# Tuning an antibody Fv against phosphoribosylaminoimidazole carboxylase ATPase subunit

The target is the phosphoribosylaminoimidazole carboxylase ATPase subunit from Epsilonproteobacteria, or possibly one domain of it.

Target sequence: MKNSNLFEIEQLPQIDSEIFETLIKHKNVTVKKIISNTLKTPQTFVQEEDEFVVLLKGCAKIEINGEIKKLKAGDWLFIPANTTHTLIKTKKTAVWLAVYIY

Starting Fv, with the heavy chain (HC) and light chain (LC) each numbered sequentially: VH: QVQLPESGPRLVKPSETLSLTCSVSGESISSGHKAWTWIRQHPGKGLEWIGNIFADGSTDYSPSLKTRLTISIDTSKNQFYLRLNSATAADTAVYYCARGIIIQSGGDGLARVIDVWGQGTTVTVSS VL: DIVMTQSPLSLPVTPGEPASISCRSSQSLQNKNRFNVLDWYLQKPGQSPQLLIYLGKFRASGVPDRFSGSGSGTYFTLKISRVEAEDVGVYYCMQGVQGSPTFGQGTKVEIK

The two are predicted to dock like this:
């Protein structure tokens, strides 16, 4: 099994970019680790899955339903299916765990 | 708030070049990966996509206009431009500049959505 | 080029009643990630177009929830659950799945 520790970073993405790593894909559930490296360019997302996402390391600013949320490590969000959200920025290296439920 | 006022001559003679400027305010034109877009609307008719430009200078052009069309960008002035050579009466239209944003799904796939439009400027091609 | 065909081209409405506009494409608008790259715009009289619905079903910021989009593949519908006087104008669908976006011919919505 690769990377049993979510805080281990084998490859840091380029500045202003992200890497998505699928950890588990089982039935109706996909679990991904996301590494954001000093994101400055806002990134807009939408999925057909429900999403539970937790910020494990770093700080982030995200816009959802017209409201800006500032996240620190340990903060989590539930983003219902078909909800547009924008990751505005992250500080340094941010590590996320995302659970997508179909 | 992002605003995209268009400017340029309102009357162009046939065979001359139609030239327009879009001045972007409220956002740096080089911020992110966005399709800075020109669209026109002919009198009494629908909308027609002309083309777009990205901050790196790469362009996409409508195949029907490509041979006459140049879209350029000046990031230091926060502006992008439309040049349409050899104008004819068929080029009479309201011209809009617009912003295309890129939407992602979980790090996969991209979709461009035109989310902000300028107020439009009427250009008439006539003798 | 993908041809976009709207129906009806003219839609007289009574405020408070529902309205529905359809858009048909000559090819599927679904991309590899199953997004239907179909957007709806409203151009109110004397104004520039404004985004209402993107990717077939998502409302743009500030758009009232009486507007909804549905459909997939080659057939899409914009619905207004209760028409307001301010909803008059020309509605356009647009595909963005190919590199050259194309618009439908427009549906003029006006008060009877």

All structures and binding effects here come from computer modelling, not from measurement.

## CDR-L2 and CDR-H3

The first step is LC F58Q in CDR-L2, replacing a ring that rests against target V46 and N82. Predicted binding is reduced, so the starting design remains the parent sequence, the best so far and the basis for the next change. The variant cannot be placed reliably on the target, which leaves the cause uncertain, but a polar amide is plausibly a poor partner for the valine.

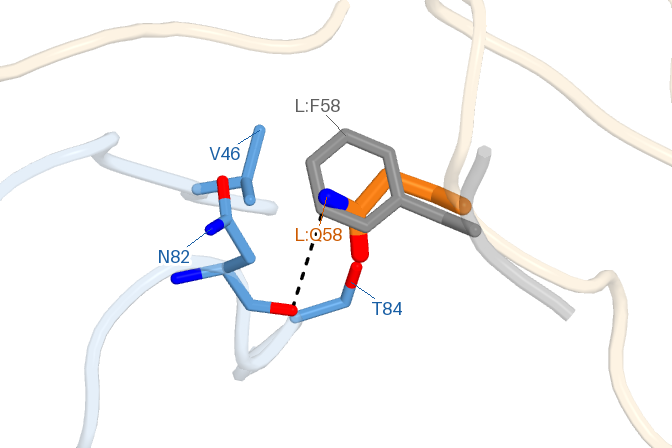
LC F58Q beside target V46, N82 and T84, with the old side chain in gray, the new one in orange and target residues in blue. In every panel, a dashed line is a polar contact in that particular model; the text goes by what most predictions agree on, which may be fewer bonds.

HC I102N changes a CDR-H3 isoleucine that only grazes target T44. Predicted binding is essentially unchanged, and the isoleucine stays. Asparagine makes the same marginal contact, probably too little for its polarity to matter.

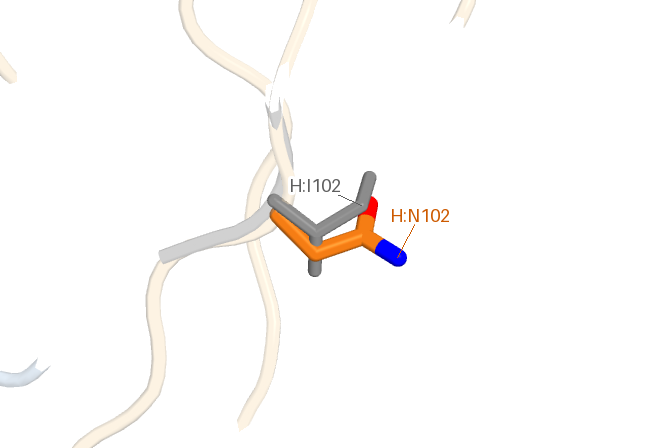
HC I102N, with no target residue near enough to be drawn.

Further along the loop, HC G106R replaces a glycine whose backbone hydrogen-bonds to target K32. Predicted affinity is lower, and the change is dropped. There is no trustworthy bound structure to inspect, though a long, positively charged side chain may be unwelcome so near a lysine.

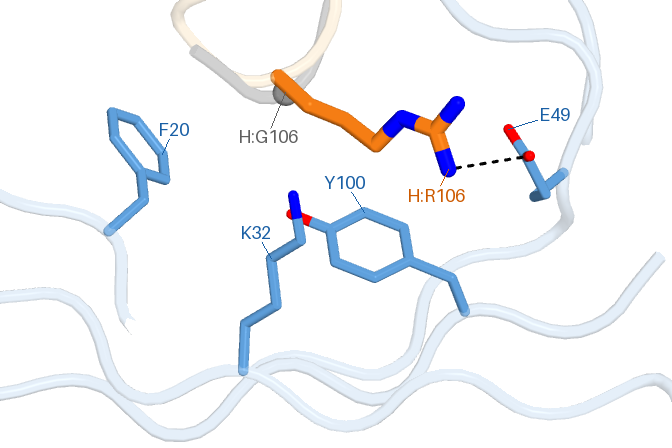
HC G106R with target F20, K32, E49 and Y100.

HC G106L puts a nonpolar side chain on that same glycine, the backbone partner of target K32. Predicted binding is greatly improved, and this becomes the parent sequence. Leucine keeps the hydrogen bond and lies against target K32, Q47 and Y100. Elsewhere, LC R34 gains a salt bridge to target E48, and LC F58 reaches target T84. The likely benefit is that the side chain covers surface glycine leaves bare, while also making the loop less flexible.

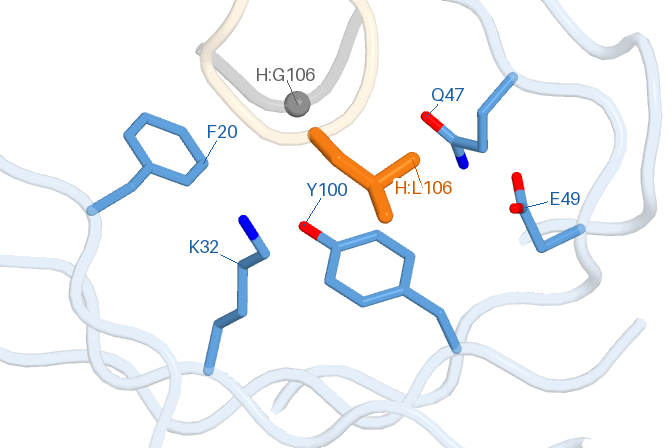
HC G106L among target F20, K32, Q47, E49 and Y100.

HC L106A shortens the leucine that now contacts target K32, Q47 and Y100. Predicted affinity is about the same, and the parent sequence keeps leucine. Alanine retains the backbone bond to K32, but its side chain meets only Y100. This suggests that leucine's extra reach adds little, and that the advantage over glycine comes from touching Y100, restraining the backbone, or both.

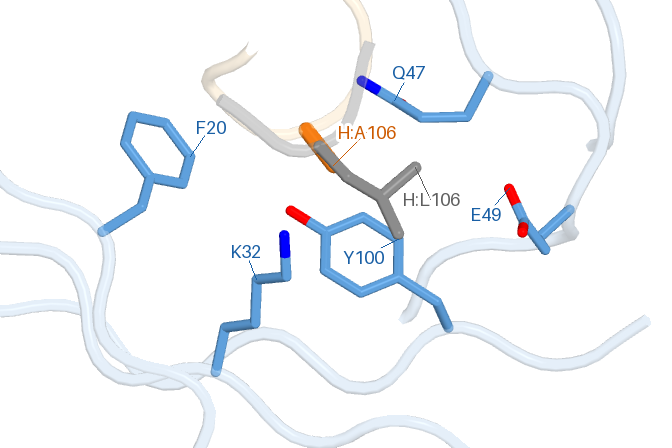
HC L106A with target F20, K32, Q47, E49 and Y100.

HC Q104Y replaces a glutamine that hydrogen-bonds to target Q43, leans on F45 and pairs its backbone with those of T44 and V46. The change is predicted to stabilize the complex and is carried forward. Tyrosine preserves the backbone pairing and gives up the bond to Q43, lying against both Q43 and F45 instead. A broad ring probably gains more by covering this strand than glutamine does from a hydrogen bond that water can also supply.

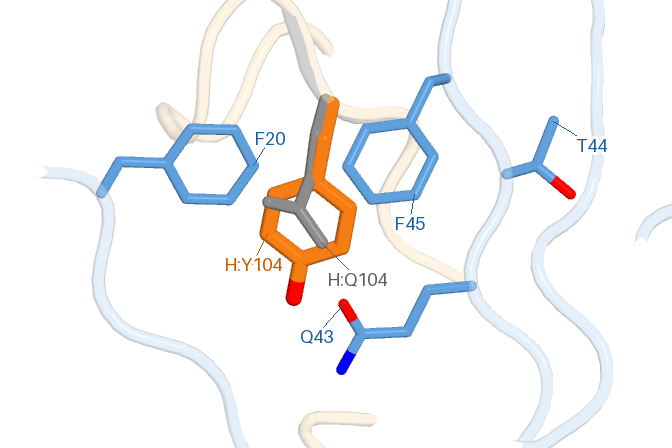
HC Q104Y alongside target F20, Q43, T44 and F45.

## CDR-H1, the base of CDR-H3 and CDR-L3

In CDR-H1, HC K34Y changes a lysine that just brushes target T41. Predicted affinity is higher, so the tyrosine joins the parent sequence. Its ring settles against T41, as do HC S31 and H33, and HC H33 also gains a hydrogen bond to the backbone of target D16. The benefit may therefore come from seating the whole loop as well as from the ring's own contact.

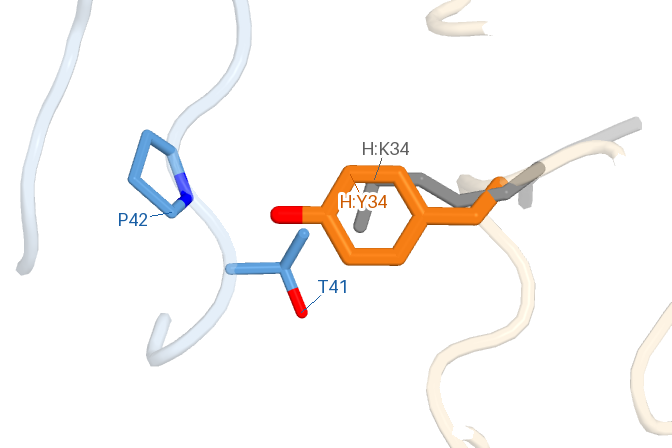
HC K34Y near target T41 and P42.

HC G100A adds a methyl group at the base of CDR-H3, where glycine has no lasting contact with the target. Predicted binding hardly moves, and the change is not kept. Alanine makes no steady contact either. HC L106 picks up a contact with target E49, without evident benefit.

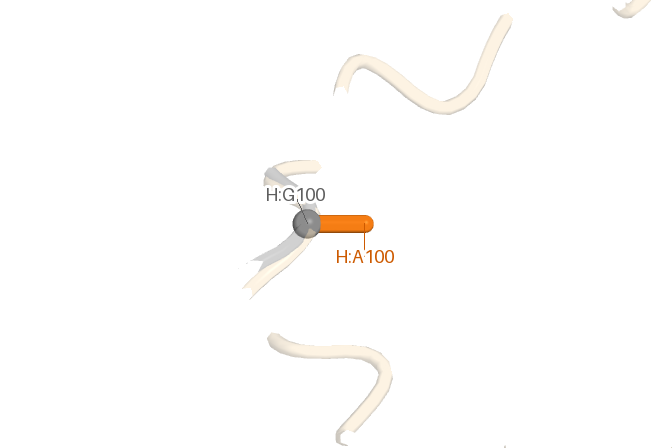
HC G100A, with no target residue within drawing range.

The next step, LC S100T, alters a CDR-L3 serine that does not consistently reach the target. Predicted affinity stays level, leaving the parent sequence as it is. Threonine is similarly disengaged, so its extra methyl presumably has no target surface to cover.

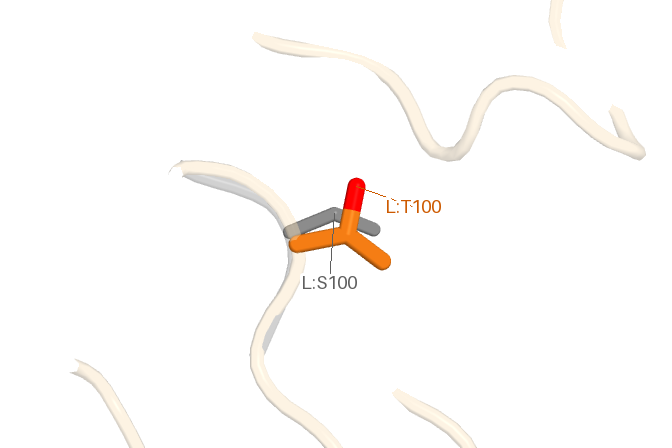
LC S100T, with no target residue close enough to appear.

## The light-chain contact surface

LC F58L returns to the CDR-L2 phenylalanine, which in the current parent sequence spans target V46, N82 and T84. Predicted binding is sharply reduced, and phenylalanine is retained. Leucine holds on to N82 alone. HC S31 also loses its hold on target T41, and HC H33 its bond to target D16. New contacts from HC I103 to target F45 and V46, and a salt bridge from LC R34 to target E49, do not compensate. Since both glutamine and leucine fall short here, the site seems to need the width and flat shape of a ring, beyond simple hydrophobicity.

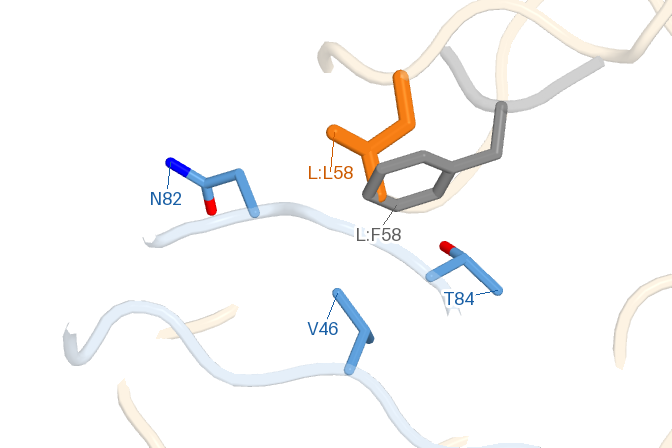
LC F58L beside target V46, N82 and T84.

In CDR-L1, LC N33H swaps an asparagine at the fringe of target E48. There is no appreciable change in predicted binding, and asparagine stays. Histidine remains just as peripheral, which probably explains the indifference. The contact between HC L106 and target E49 appears here too.

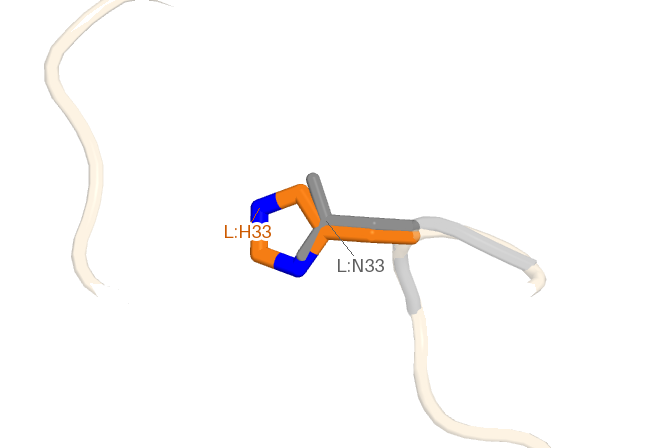
LC N33H, with no target residue near enough to show.

## Edges of the interface

HC S31L replaces a CDR-H1 serine that sits against target T41 and hydrogen-bonds to it. This change is predicted to destabilize the complex and is set aside. Leucine only skims target K40 and T41, although the backbone of HC G32 now bonds to T41. A small hydroxyl side chain apparently suits this polar spot, whereas leucine cannot make the same bond and may be too bulky to sit as close.

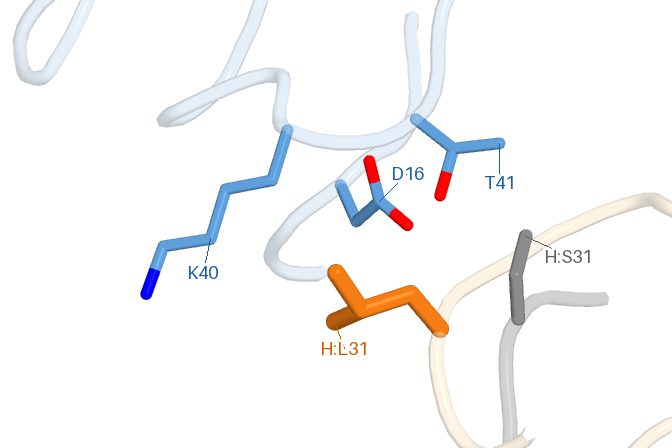
HC S31L with target D16, K40 and T41.

HC L110I changes a CDR-H3 leucine in glancing contact with target V46. Predicted binding is effectively unchanged, so leucine remains. Isoleucine touches V46 just as lightly, suggesting that the position of the branch matters little here. HC L106 again reaches target E49.

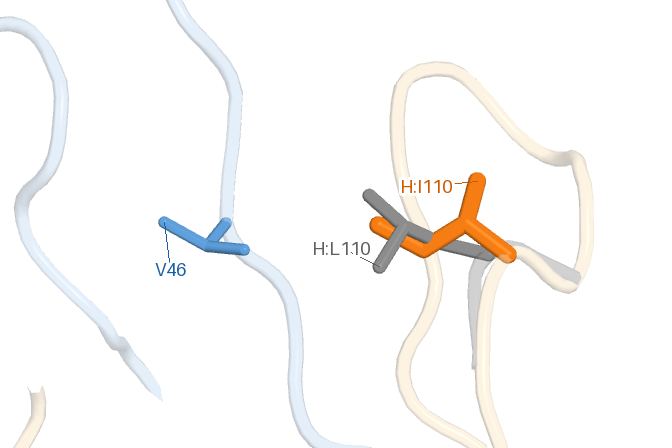
HC L110I near target V46.

LC L55Y changes a CDR-L2 leucine that also lies at the edge of target V46. Predicted affinity is much lower, and the parent sequence stands. Tyrosine finds no stable target contact. Close packing is lost between HC Y104 and target Q43, LC R34 and target E48, and LC F58 and target T84. Meanwhile HC I103 gains target F45 and V46, and HC L106 gains target E49. The larger ring probably shifts how the Fv sits, so even a residue with little direct contact can have a size limit.

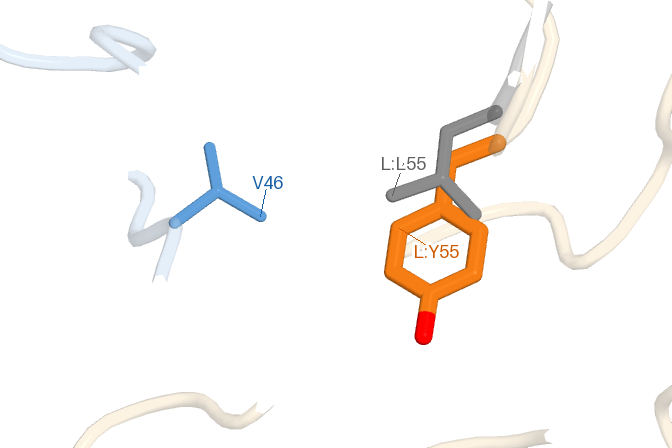
LC L55Y near target V46.

## The interface as a whole

The best design combines HC K34Y, Q104Y and G106L. Its predicted binding is greatly improved over the start, and its interface is modelled with confidence.

Final sequence: VH: QVQLPESGPRLVKPSETLSLTCSVSGESISSGHYAWTWIRQHPGKGLEWIGNIFADGSTDYSPSLKTRLTISIDTSKNQFYLRLNSATAADTAVYYCARGIIIYSLGDGLARVIDVWGQGTTVTVSS VL: DIVMTQSPLSLPVTPGEPASISCRSSQSLQNKNRFNVLDWYLQKPGQSPQLLIYLGKFRASGVPDRFSGSGSGTYFTLKISRVEAEDVGVYYCMQGVQGSPTFGQGTKVEIK

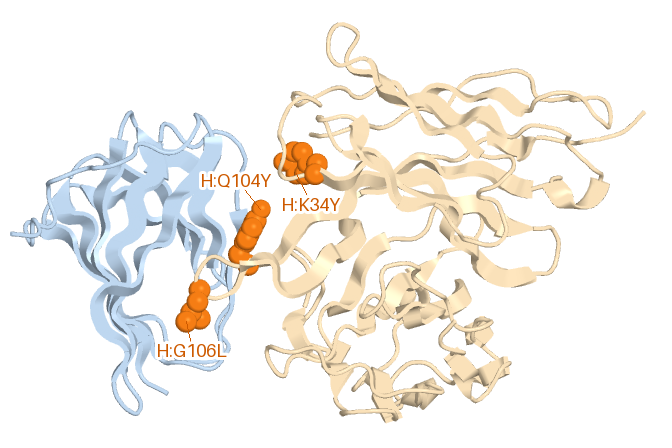
The final complex, with the target in pale blue, the binder in pale orange and the changed side chains HC Y34, Y104 and L106 as orange spheres.

The predictions favor a CDR-H3 that pairs its backbone with target T44 and V46 and places an aromatic ring at HC 104 over target Q43 and F45. HC 106 does best with a nonpolar side chain against target Y100, where alanine serves about as well as leucine. Around target T41, the preference is for tyrosine at HC 34 and a small hydrogen-bonding serine at HC 31.

On the light chain, the predictions favor phenylalanine at LC 58, covering target V46, N82 and T84, and leucine at LC 55. LC F35 against target V46, Q47 and E48, and the salt bridge from LC R34 to target E48, are also part of the modelled interface, though no step tests them directly.

The choices to avoid, according to the predictions, are glycine or arginine at HC 106, leucine at HC 31, loss of the ring at LC 58 and a bulky tyrosine at LC 55. The changes tried at HC 100, 102 and 110 and at LC 33 and 100 leave predicted binding about where it is.